Engineer: Which surface of the target does the binder cover at the start?

Analyst: Mostly one face of a helix in the winged-helix domain of elongation factor SelB from Anaeroglobus geminatus. The target's Arg113 and Lys114 make one end of that face basic, Met117 and Leu118 give it a greasy middle, and Glu121 and Asp124 make the far end acidic. The target's Arg131, on a nearby strand, borders it. The structures and the outcomes we discuss all come from computational prediction, not from experiments.

Engineer: Here are the two chains.
Target sequence: MSDGACKEEGSLIAAASFTVKFNEKQTALRKKIEETVLKSGYTPVKKAEFYSLDQEAEGVVEALCGSSFVQLTPEYVISGEYFNKAVQAIHDYIREHGRMALGDFRDITDSSRKSSMLILEYADSLDITRRVENYRVLGSYWNRQQ
Starting design, a 70-residue minibinder: MNEIIERARRVLRQGELSEEQLDQAQSIALELVDVVDENEDTALYKRFVAFYDEYYDKAAELRRRERRRQ

The two are predicted to dock like this:
Amino acid sequence: MSDGACKEEGSLIAAASFTVKFNEKQTALRKKIEETVLKSGYTPVKKAEFYSLDQEAEGVVEALCGSSFVQLTPEYVISGEYFNKAVQAIHDYIREHGRMALGDFRDITDSSRKSSMLILEYADSLDITRRVENYRVLGSYWNRQQ
Amino acid sequence: MNEIIERARRVLRQGELSEEQLDQAQSIALELVDVVDENEDTALYKRFVAFYDEYYDKAAELRRRERRRQ
Repeated sequence: MSDGACKEEGSLIAAASFTVKFNEKQTALRKKIEETVLKSGYTPVKKAEFYSLDQEAEGVVEALCGSSFVQLTPEYVISGEYFNKAVQAIHDYIREHGRMALGDFRDITDSSRKSSMLILEYADSLDITRRVENYRVLGSYWNRQQ
Repeated sequence: MNEIIERARRVLRQGELSEEQLDQAQSIALELVDVVDENEDTALYKRFVAFYDEYYDKAAELRRRERRRQ
């Protein structure tokens, strides 16, 4: 709905008013999307699930992928908090057991094979893990931490 | 499921490696990974594993190409 073309008194106050509305609307949308992904835990969420919420949702999701979200693939995101938890769990498990199978990660996170595949493939791409046959060991990322 | 896996493998083998082909193959892998069961159908499971290994190798290659471009 256009309101600027019908009003003669286009003033700085009206422009400031519109700016505040956009900021407040984007903030509310961002918080809703952040809460949804956080509540999903280790289960990645399709980015497209948010696009029907608002015409600006796609832009908000993309902005979050640089901050509170980790983009596992072009389609899926997970909370950065839960990705950090996953990385810590991977590290501790492999240090204790020498290796980690997909099923071990699934059990640790109480998640699905699909969720585990998405997270572990991303971890491989960061050299956090290295895939060997049907299991994983720690990758070179951990050497760089020293 | 055999037919779906065979089509996915053909997509992976066609033309030059692209993000679109890998996204399609990953979608199929994600649909199948929770439903294939070695104990129920060992042959199907082995075909899925072979497909997943092929997909994984190609996905890793594309990641290496993208790193070089940055």

Engineer: The starting design is the first template. Its helix 3 carries Tyr52, which faces the target's Met117, Glu121 and Arg131. What does Tyr52 to Phe do?

Analyst: This mutant is predicted to bind far more weakly, so the template stays. Tyr52 covers all three target residues and also hydrogen-bonds to Glu121. The model finds no reliable placement for the mutant, so there are no new contacts to read. Phe keeps the ring but lacks the hydroxyl, and the loss of that polar group beside Glu121 is a likely reason.

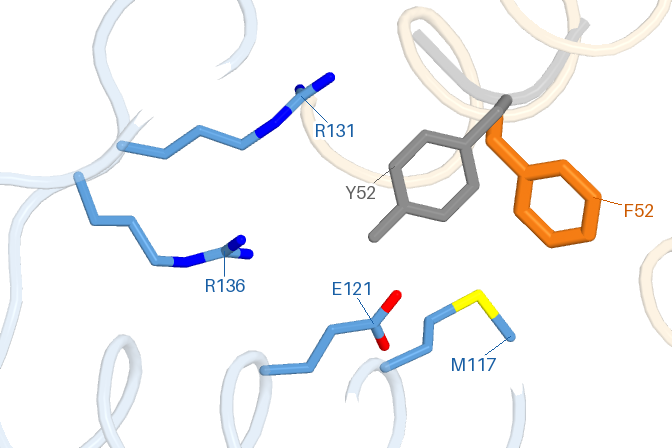
Tyr52 to Phe laid onto the template's pose, with the old side chain in gray, the new one in orange and the target's Met117, Glu121, Arg131 and Arg136 in blue. These views use one predicted model apiece and draw its polar contacts as dashes; the text follows the consensus of the predictions, so the two can differ.

Engineer: Next is helix 2, at the basic end of the target's helix. What about Asp34 to Arg?

Analyst: It underperforms the template in silico by a wide margin and is dropped. In the template, the Asp34 side chain hydrogen-bonds to the backbone of the target's Arg113. The mutant has no dependable pose. The mutation swaps a negative charge for a positive one beside Arg113 and Lys114, so repulsion between like charges probably contributes.

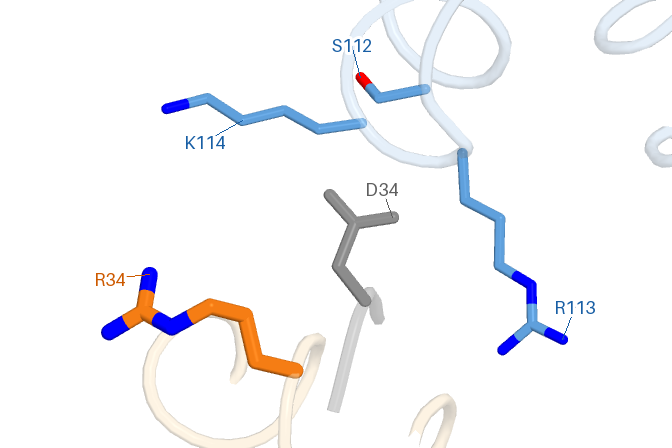
Asp34 to Arg laid onto the template's pose, near the target's Ser112, Arg113 and Lys114.

Engineer: Now four mutations on the same template: Gln26 to Met, Val33 to Met and Val36 to Met on helix 2, with Tyr52 to Val on helix 3. Does more grease help?

Analyst: The mutant is expected to have greatly reduced affinity, and the template is kept. Gln26 begins with only slight contact with the target's Thr73, Leu118 and Glu121. Val33 lies against Arg113 and Lys114, and the backbones of Val33 and Val36 both hydrogen-bond to Arg113. No mutated residue can be placed with confidence. Val52 has neither the ring nor the hydroxyl of Tyr52, which may matter, but the four effects can't be separated.

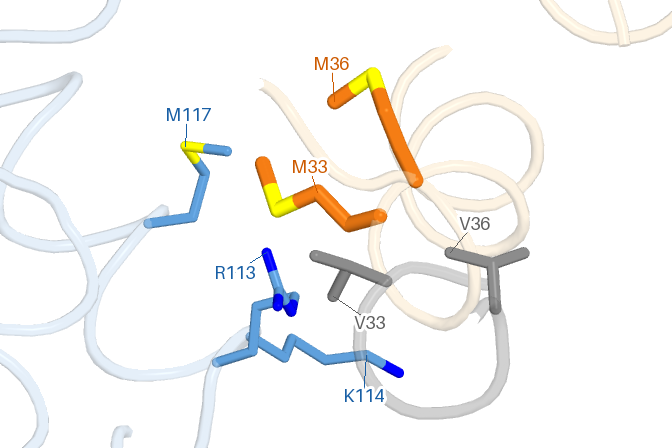
Val33 to Met and Val36 to Met, with the target's Arg113, Lys114 and Met117.

Engineer: Another set of four: Gln26 to Val, Asp34 to Ala, Tyr55 to Asn and Arg63 to Ile. How does that fare?

Analyst: It is predicted to destabilize the complex severely, and the template again stands. Asp34 hydrogen-bonds to the backbone of the target's Arg113, Tyr55 hydrogen-bonds to Glu121, and Arg63 rests against Ser125. The mutant's interface is not resolved with any certainty. Ala34 has no charge or polar group to offer the basic end, a plausible part of the loss, though no single mutation can be blamed.

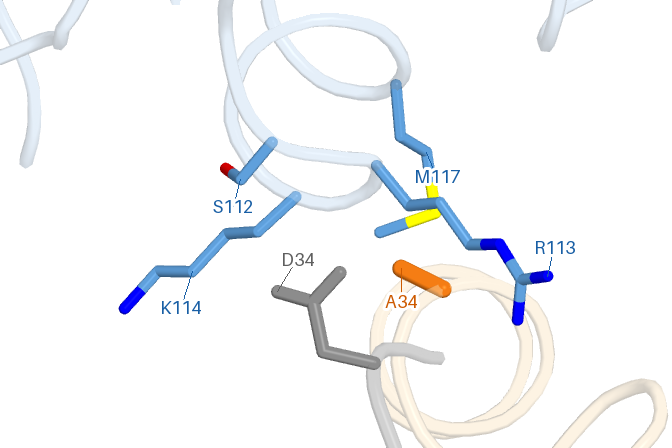
Asp34 to Ala laid onto the template's pose, with the target's Ser112, Arg113, Lys114 and Met117.

Engineer: Further along helix 3, at the acidic end, what about Tyr56 to Thr together with Arg67 to Ala?

Analyst: Binding is predicted to diminish clearly, though less drastically than in the mutants so far, and the template is unchanged. Tyr56 lies over the target's Glu121 and Arg131 and hydrogen-bonds to Asp124, while the Arg67 side chain hydrogen-bonds to the backbone of Ser125. The new contacts can't be trusted. Thr is much smaller than Tyr, and Ala cannot make a side-chain hydrogen bond, so either change could contribute.

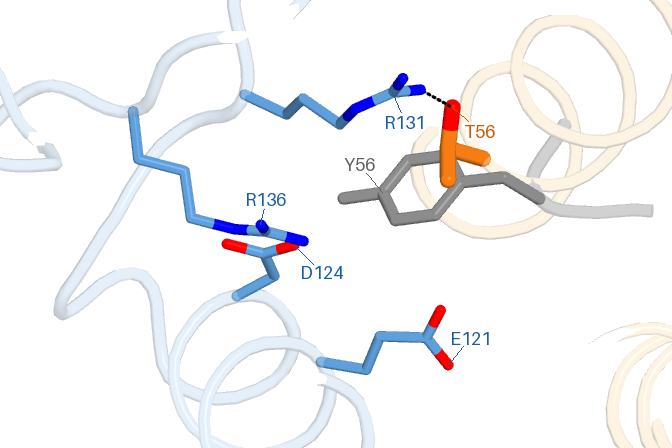
Tyr56 to Thr, with the target's Glu121, Asp124, Arg131 and Arg136.

Engineer: Two acids next, one on each helix: Asp34 to Asn and Asp53 to Asn. Is polarity enough without the charge?

Analyst: Apparently not for the pair, which underperforms the template in silico by a large margin and is set aside. Asp34 holds the backbone of the target's Arg113, and Asp53 forms a salt bridge with Arg131. The mutant yields no trustworthy pose. Asn is similar in size to Asp but neutral, so lost attraction to a basic surface is the likely reason, without showing which position matters more.

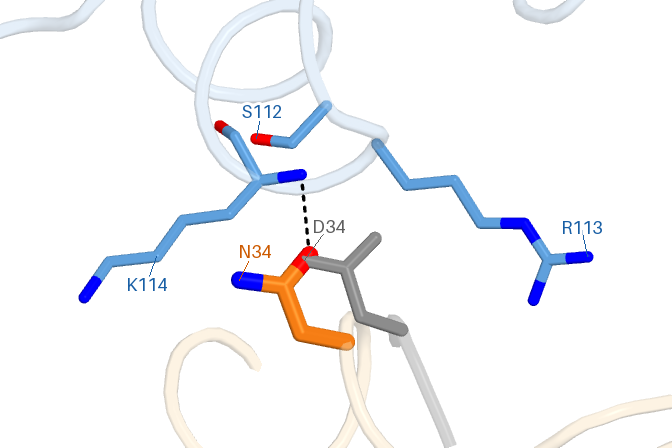
Asp34 to Asn, with the target's Ser112, Arg113 and Lys114.

Engineer: Asp23, on helix 2, has no steady contact with the target. What happens with Asp23 to His?

Analyst: This mutant outperforms the template in silico by a wide margin and becomes the new template. His23 now rests against the target's Glu75, in a loop outside the main helix. Asp carries the same charge as Glu75, whereas His does not, so relief of repulsion is a reasonable inference.

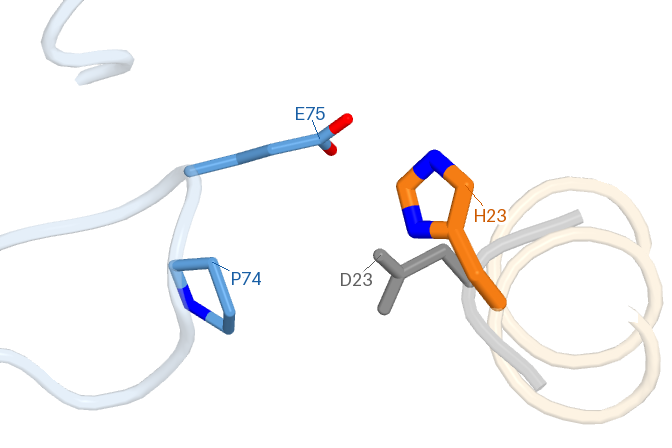
Asp23 to His, with the target's Pro74 and Glu75.

Engineer: On the His23 template, four mutations in helix 2: Leu30 to Ala, Asp34 to Glu, Asp37 to Val and Asn39 to Ala. What is the result?

Analyst: The mutant is expected to bind far more weakly, so the His23 template remains. Leu30 covers the target's Lys114, Met117 and Leu118. Asp34 now hydrogen-bonds to the backbone of both Arg113 and Lys114, and lies against Arg113. Asp37 and Asn39 have no steady contacts. No confident placement emerges for the mutant. Glu34 keeps the charge on a longer side chain, which may not suit this spot, but the set doesn't isolate it.

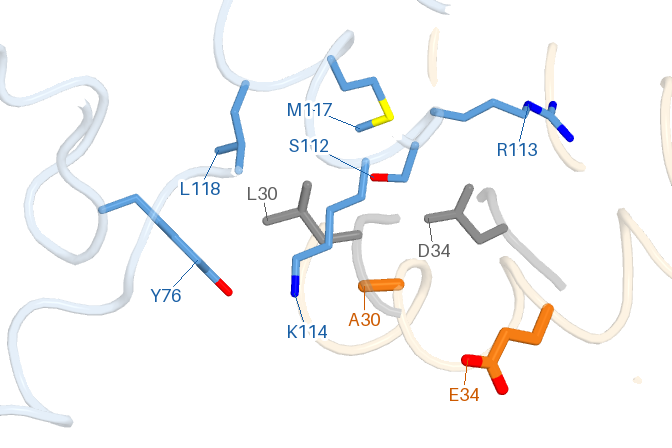
Asp34 to Glu and Leu30 to Ala laid onto the template's pose, with the target's Tyr76, Ser112, Arg113, Lys114, Met117 and Leu118.

Engineer: Leu30 to Ala again, this time with Arg13 to Gly on helix 1, far from any steady contact. Does the different company matter?

Analyst: It seems to: this pair is predicted to boost binding plainly, and it becomes the template. Ala30 keeps only Lys114 of Leu30's three target contacts, but the binder's Gln26 now touches Leu118 and its Ala29 touches Met117. Arg67 loses its hydrogen bond to Ser125. The smaller Ala may leave room for its neighbors. Residue 13 touches nothing before or after, so the contacts can't reveal its share.

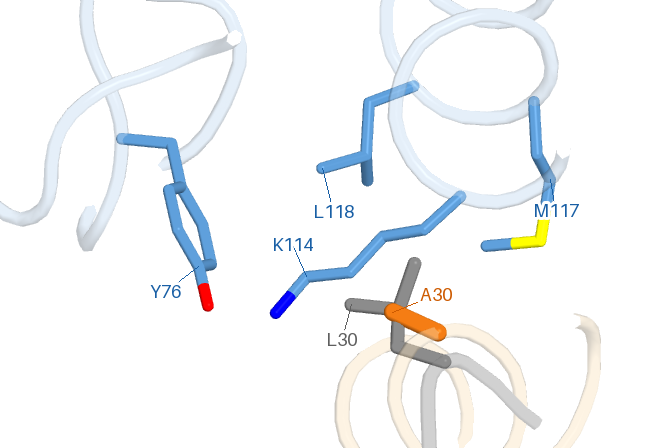
Leu30 to Ala, with the target's Tyr76, Lys114, Met117 and Leu118.

Engineer: With Gly13 and Ala30 in place, what does Asp37 to Val do alone?

Analyst: It is predicted to destabilize the complex badly, and the template holds. Asp37 makes no steady contact with the target, and Val37 has no reliable pose, so the contacts don't explain the loss.

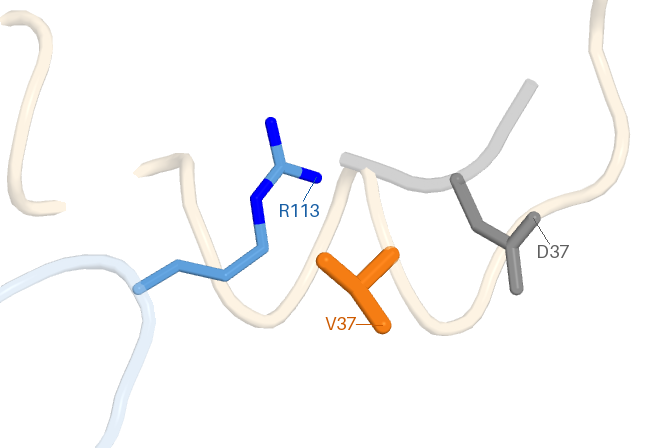
Asp37 to Val laid onto the template's pose, with the target's Arg113.

Engineer: The same Asp37 to Val, now joined by Glu31 to Asp, Val35 to Pro and Asn39 to Ala, all on helix 2. What changes?

Analyst: This mutant is predicted to bind more tightly, by a clear margin, and is the new template. Asp31 forms a salt bridge with the target's Lys114, which Glu31 did not. Val37 rests against Arg113, Asp34 adds a salt bridge to Arg113, Ala30 reaches Leu118, and Arg67 regains its bond to Ser125. The backbone hydrogen bond from Val33 to Arg113 is lost. Better charge pairing is a fair inference, but the set can't be divided: Val37 fails alone, and residues 35 and 39 touch nothing before or after.

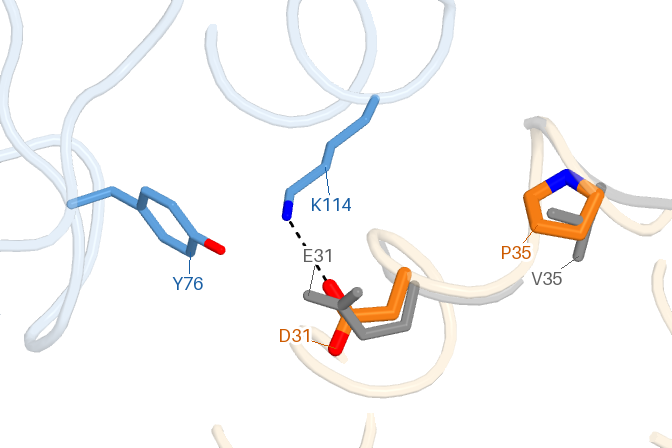
Glu31 to Asp and Val35 to Pro, with the target's Tyr76 and Lys114.

Engineer: Back to helix 3 on this improved template. What about Tyr52 to Ser, which keeps a hydroxyl?

Analyst: Affinity is expected to fall sharply, so the template is retained. Tyr52 still covers the target's Met117, Glu121 and Arg131 and bonds to Glu121, but Ser52 only grazes Met117 and Arg131. Tyr56 gains contact with Asp124, while Gln26 loses Leu118, and Asp34 and Arg67 lose their hydrogen bonds to the target's backbone. Ser is probably too small to replace the ring.

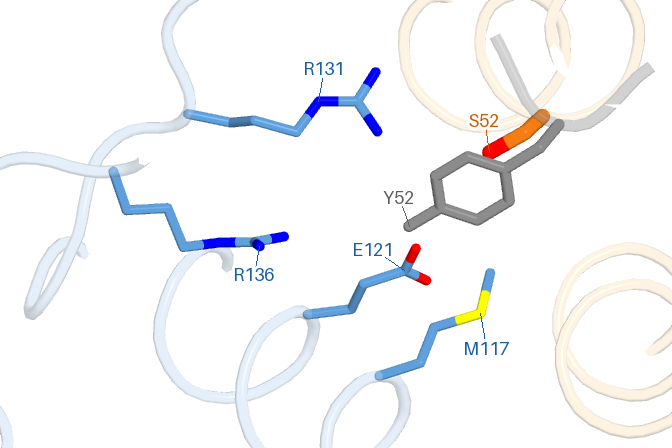
Tyr52 to Ser, with the target's Met117, Glu121, Arg131 and Arg136.

Engineer: Four on helix 3: Phe48 to Ala, Tyr52 to Lys, Asp53 to Glu and Tyr56 to Trp. Can they compensate for one another?

Analyst: Not in the predictions, where this mutant falls far short of the template, which stays in place. Phe48 has only light contact with the target's Met117. Tyr52 and Tyr56 both lie over Glu121 and Arg131, and Asp53 pairs with Arg131. None of the replacements is placed reliably. Lys52 brings a positive charge near Arg131, a possible handicap, but the individual contributions remain unknown.

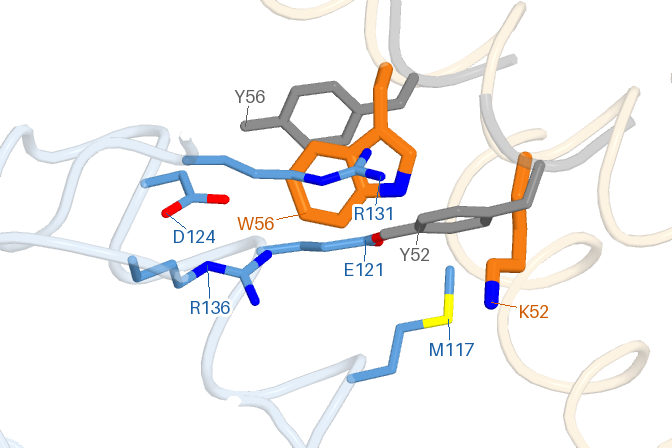
Tyr56 to Trp and Tyr52 to Lys, with the target's Met117, Glu121, Asp124, Arg131 and Arg136.

Engineer: Keeping Tyr52, what about two aromatic swaps, Phe48 to Tyr and Tyr55 to Trp?

Analyst: The pair is predicted to diminish binding greatly and is not carried forward. Tyr55 both touches and hydrogen-bonds to the target's Glu121, while Phe48 sits lightly near Met117. Neither new side chain has a confident pose. Trp is bulkier than Tyr and lacks its hydroxyl, which may count against it, but Tyr48 could also be responsible.

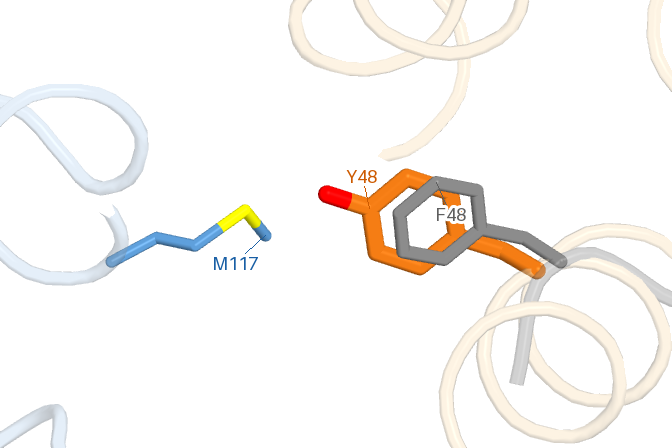
Phe48 to Tyr laid onto the template's pose, with the target's Met117.

Engineer: Tyr52 to Asn, on its own, offers a polar side chain without a ring. Does it hold?

Analyst: It is predicted to bind much more weakly, and the template doesn't change. Tyr52's contacts with the target's Met117, Glu121 and Arg131 have no trustworthy counterpart in the mutant. Asn is polar but small and not aromatic, so polarity alone is probably insufficient here.

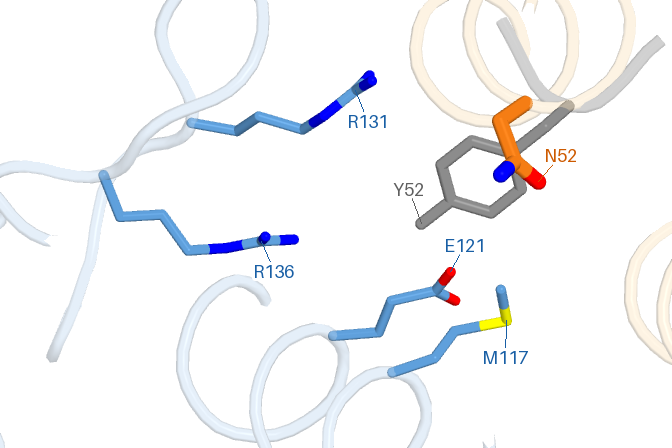
Tyr52 to Asn laid onto the template's pose, with the target's Met117, Glu121, Arg131 and Arg136.

Engineer: And the opposite case, Tyr52 to Leu, greasy and without a polar group?

Analyst: This too underperforms the template in silico by a wide margin and is rejected. Leu52 has no dependable pose against those target residues. It could suit Met117, but it can't hydrogen-bond to Glu121 and has no ring, a likely reason for the loss.

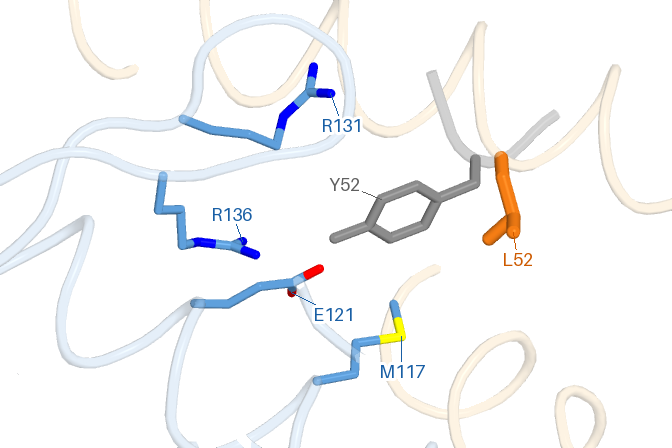
Tyr52 to Leu, with the target's Met117, Glu121, Arg131 and Arg136.

Engineer: Which design is the overall best, then?

Analyst: The one carrying His23, Gly13, Ala30, Asp31, Pro35, Val37 and Ala39. It is predicted to bind far more tightly than the starting design, with a confident modelled interface.
Final design: MNEIIERARRVLGQGELSEEQLHQAQSIAADLVDPVVEAEDTALYKRFVAFYDEYYDKAAELRRRERRRQ

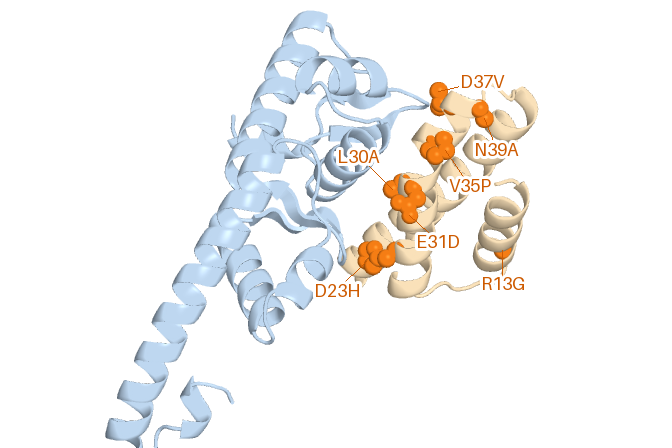
The whole final complex, with the target in pale blue, the binder in pale orange and the side chains that differ from the start as orange spheres.

Engineer: What does this target want from a binder?

Analyst: The predictions favor acids at the basic end of its helix. Asp34 is the clearest case: Arg fails there alone, and Ala, Asn and Glu fail in company. Asp31 pairs with the target's Lys114, though its benefit arrived with other mutations. On helix 3, Asp53 pairs with Arg131, and mutants that change it do poorly, always alongside other changes.

Position 52 favors Tyr, with both ring and hydroxyl: Phe, Ser, Asn and Leu each fail alone. Tyr55 and Tyr56 also look worth keeping beside Glu121 and Asp124, as does Arg67 near Ser125, but those positions were never tested singly. Near Glu75, His is favored over Asp.

The greasy middle does not demand bulk everywhere, since Ala30 is accepted in a better design. What to avoid is positive charge facing Arg113 and Lys114, loss of Tyr52, and trust in a mutation outside its context: Val37 fails alone yet belongs to the best design.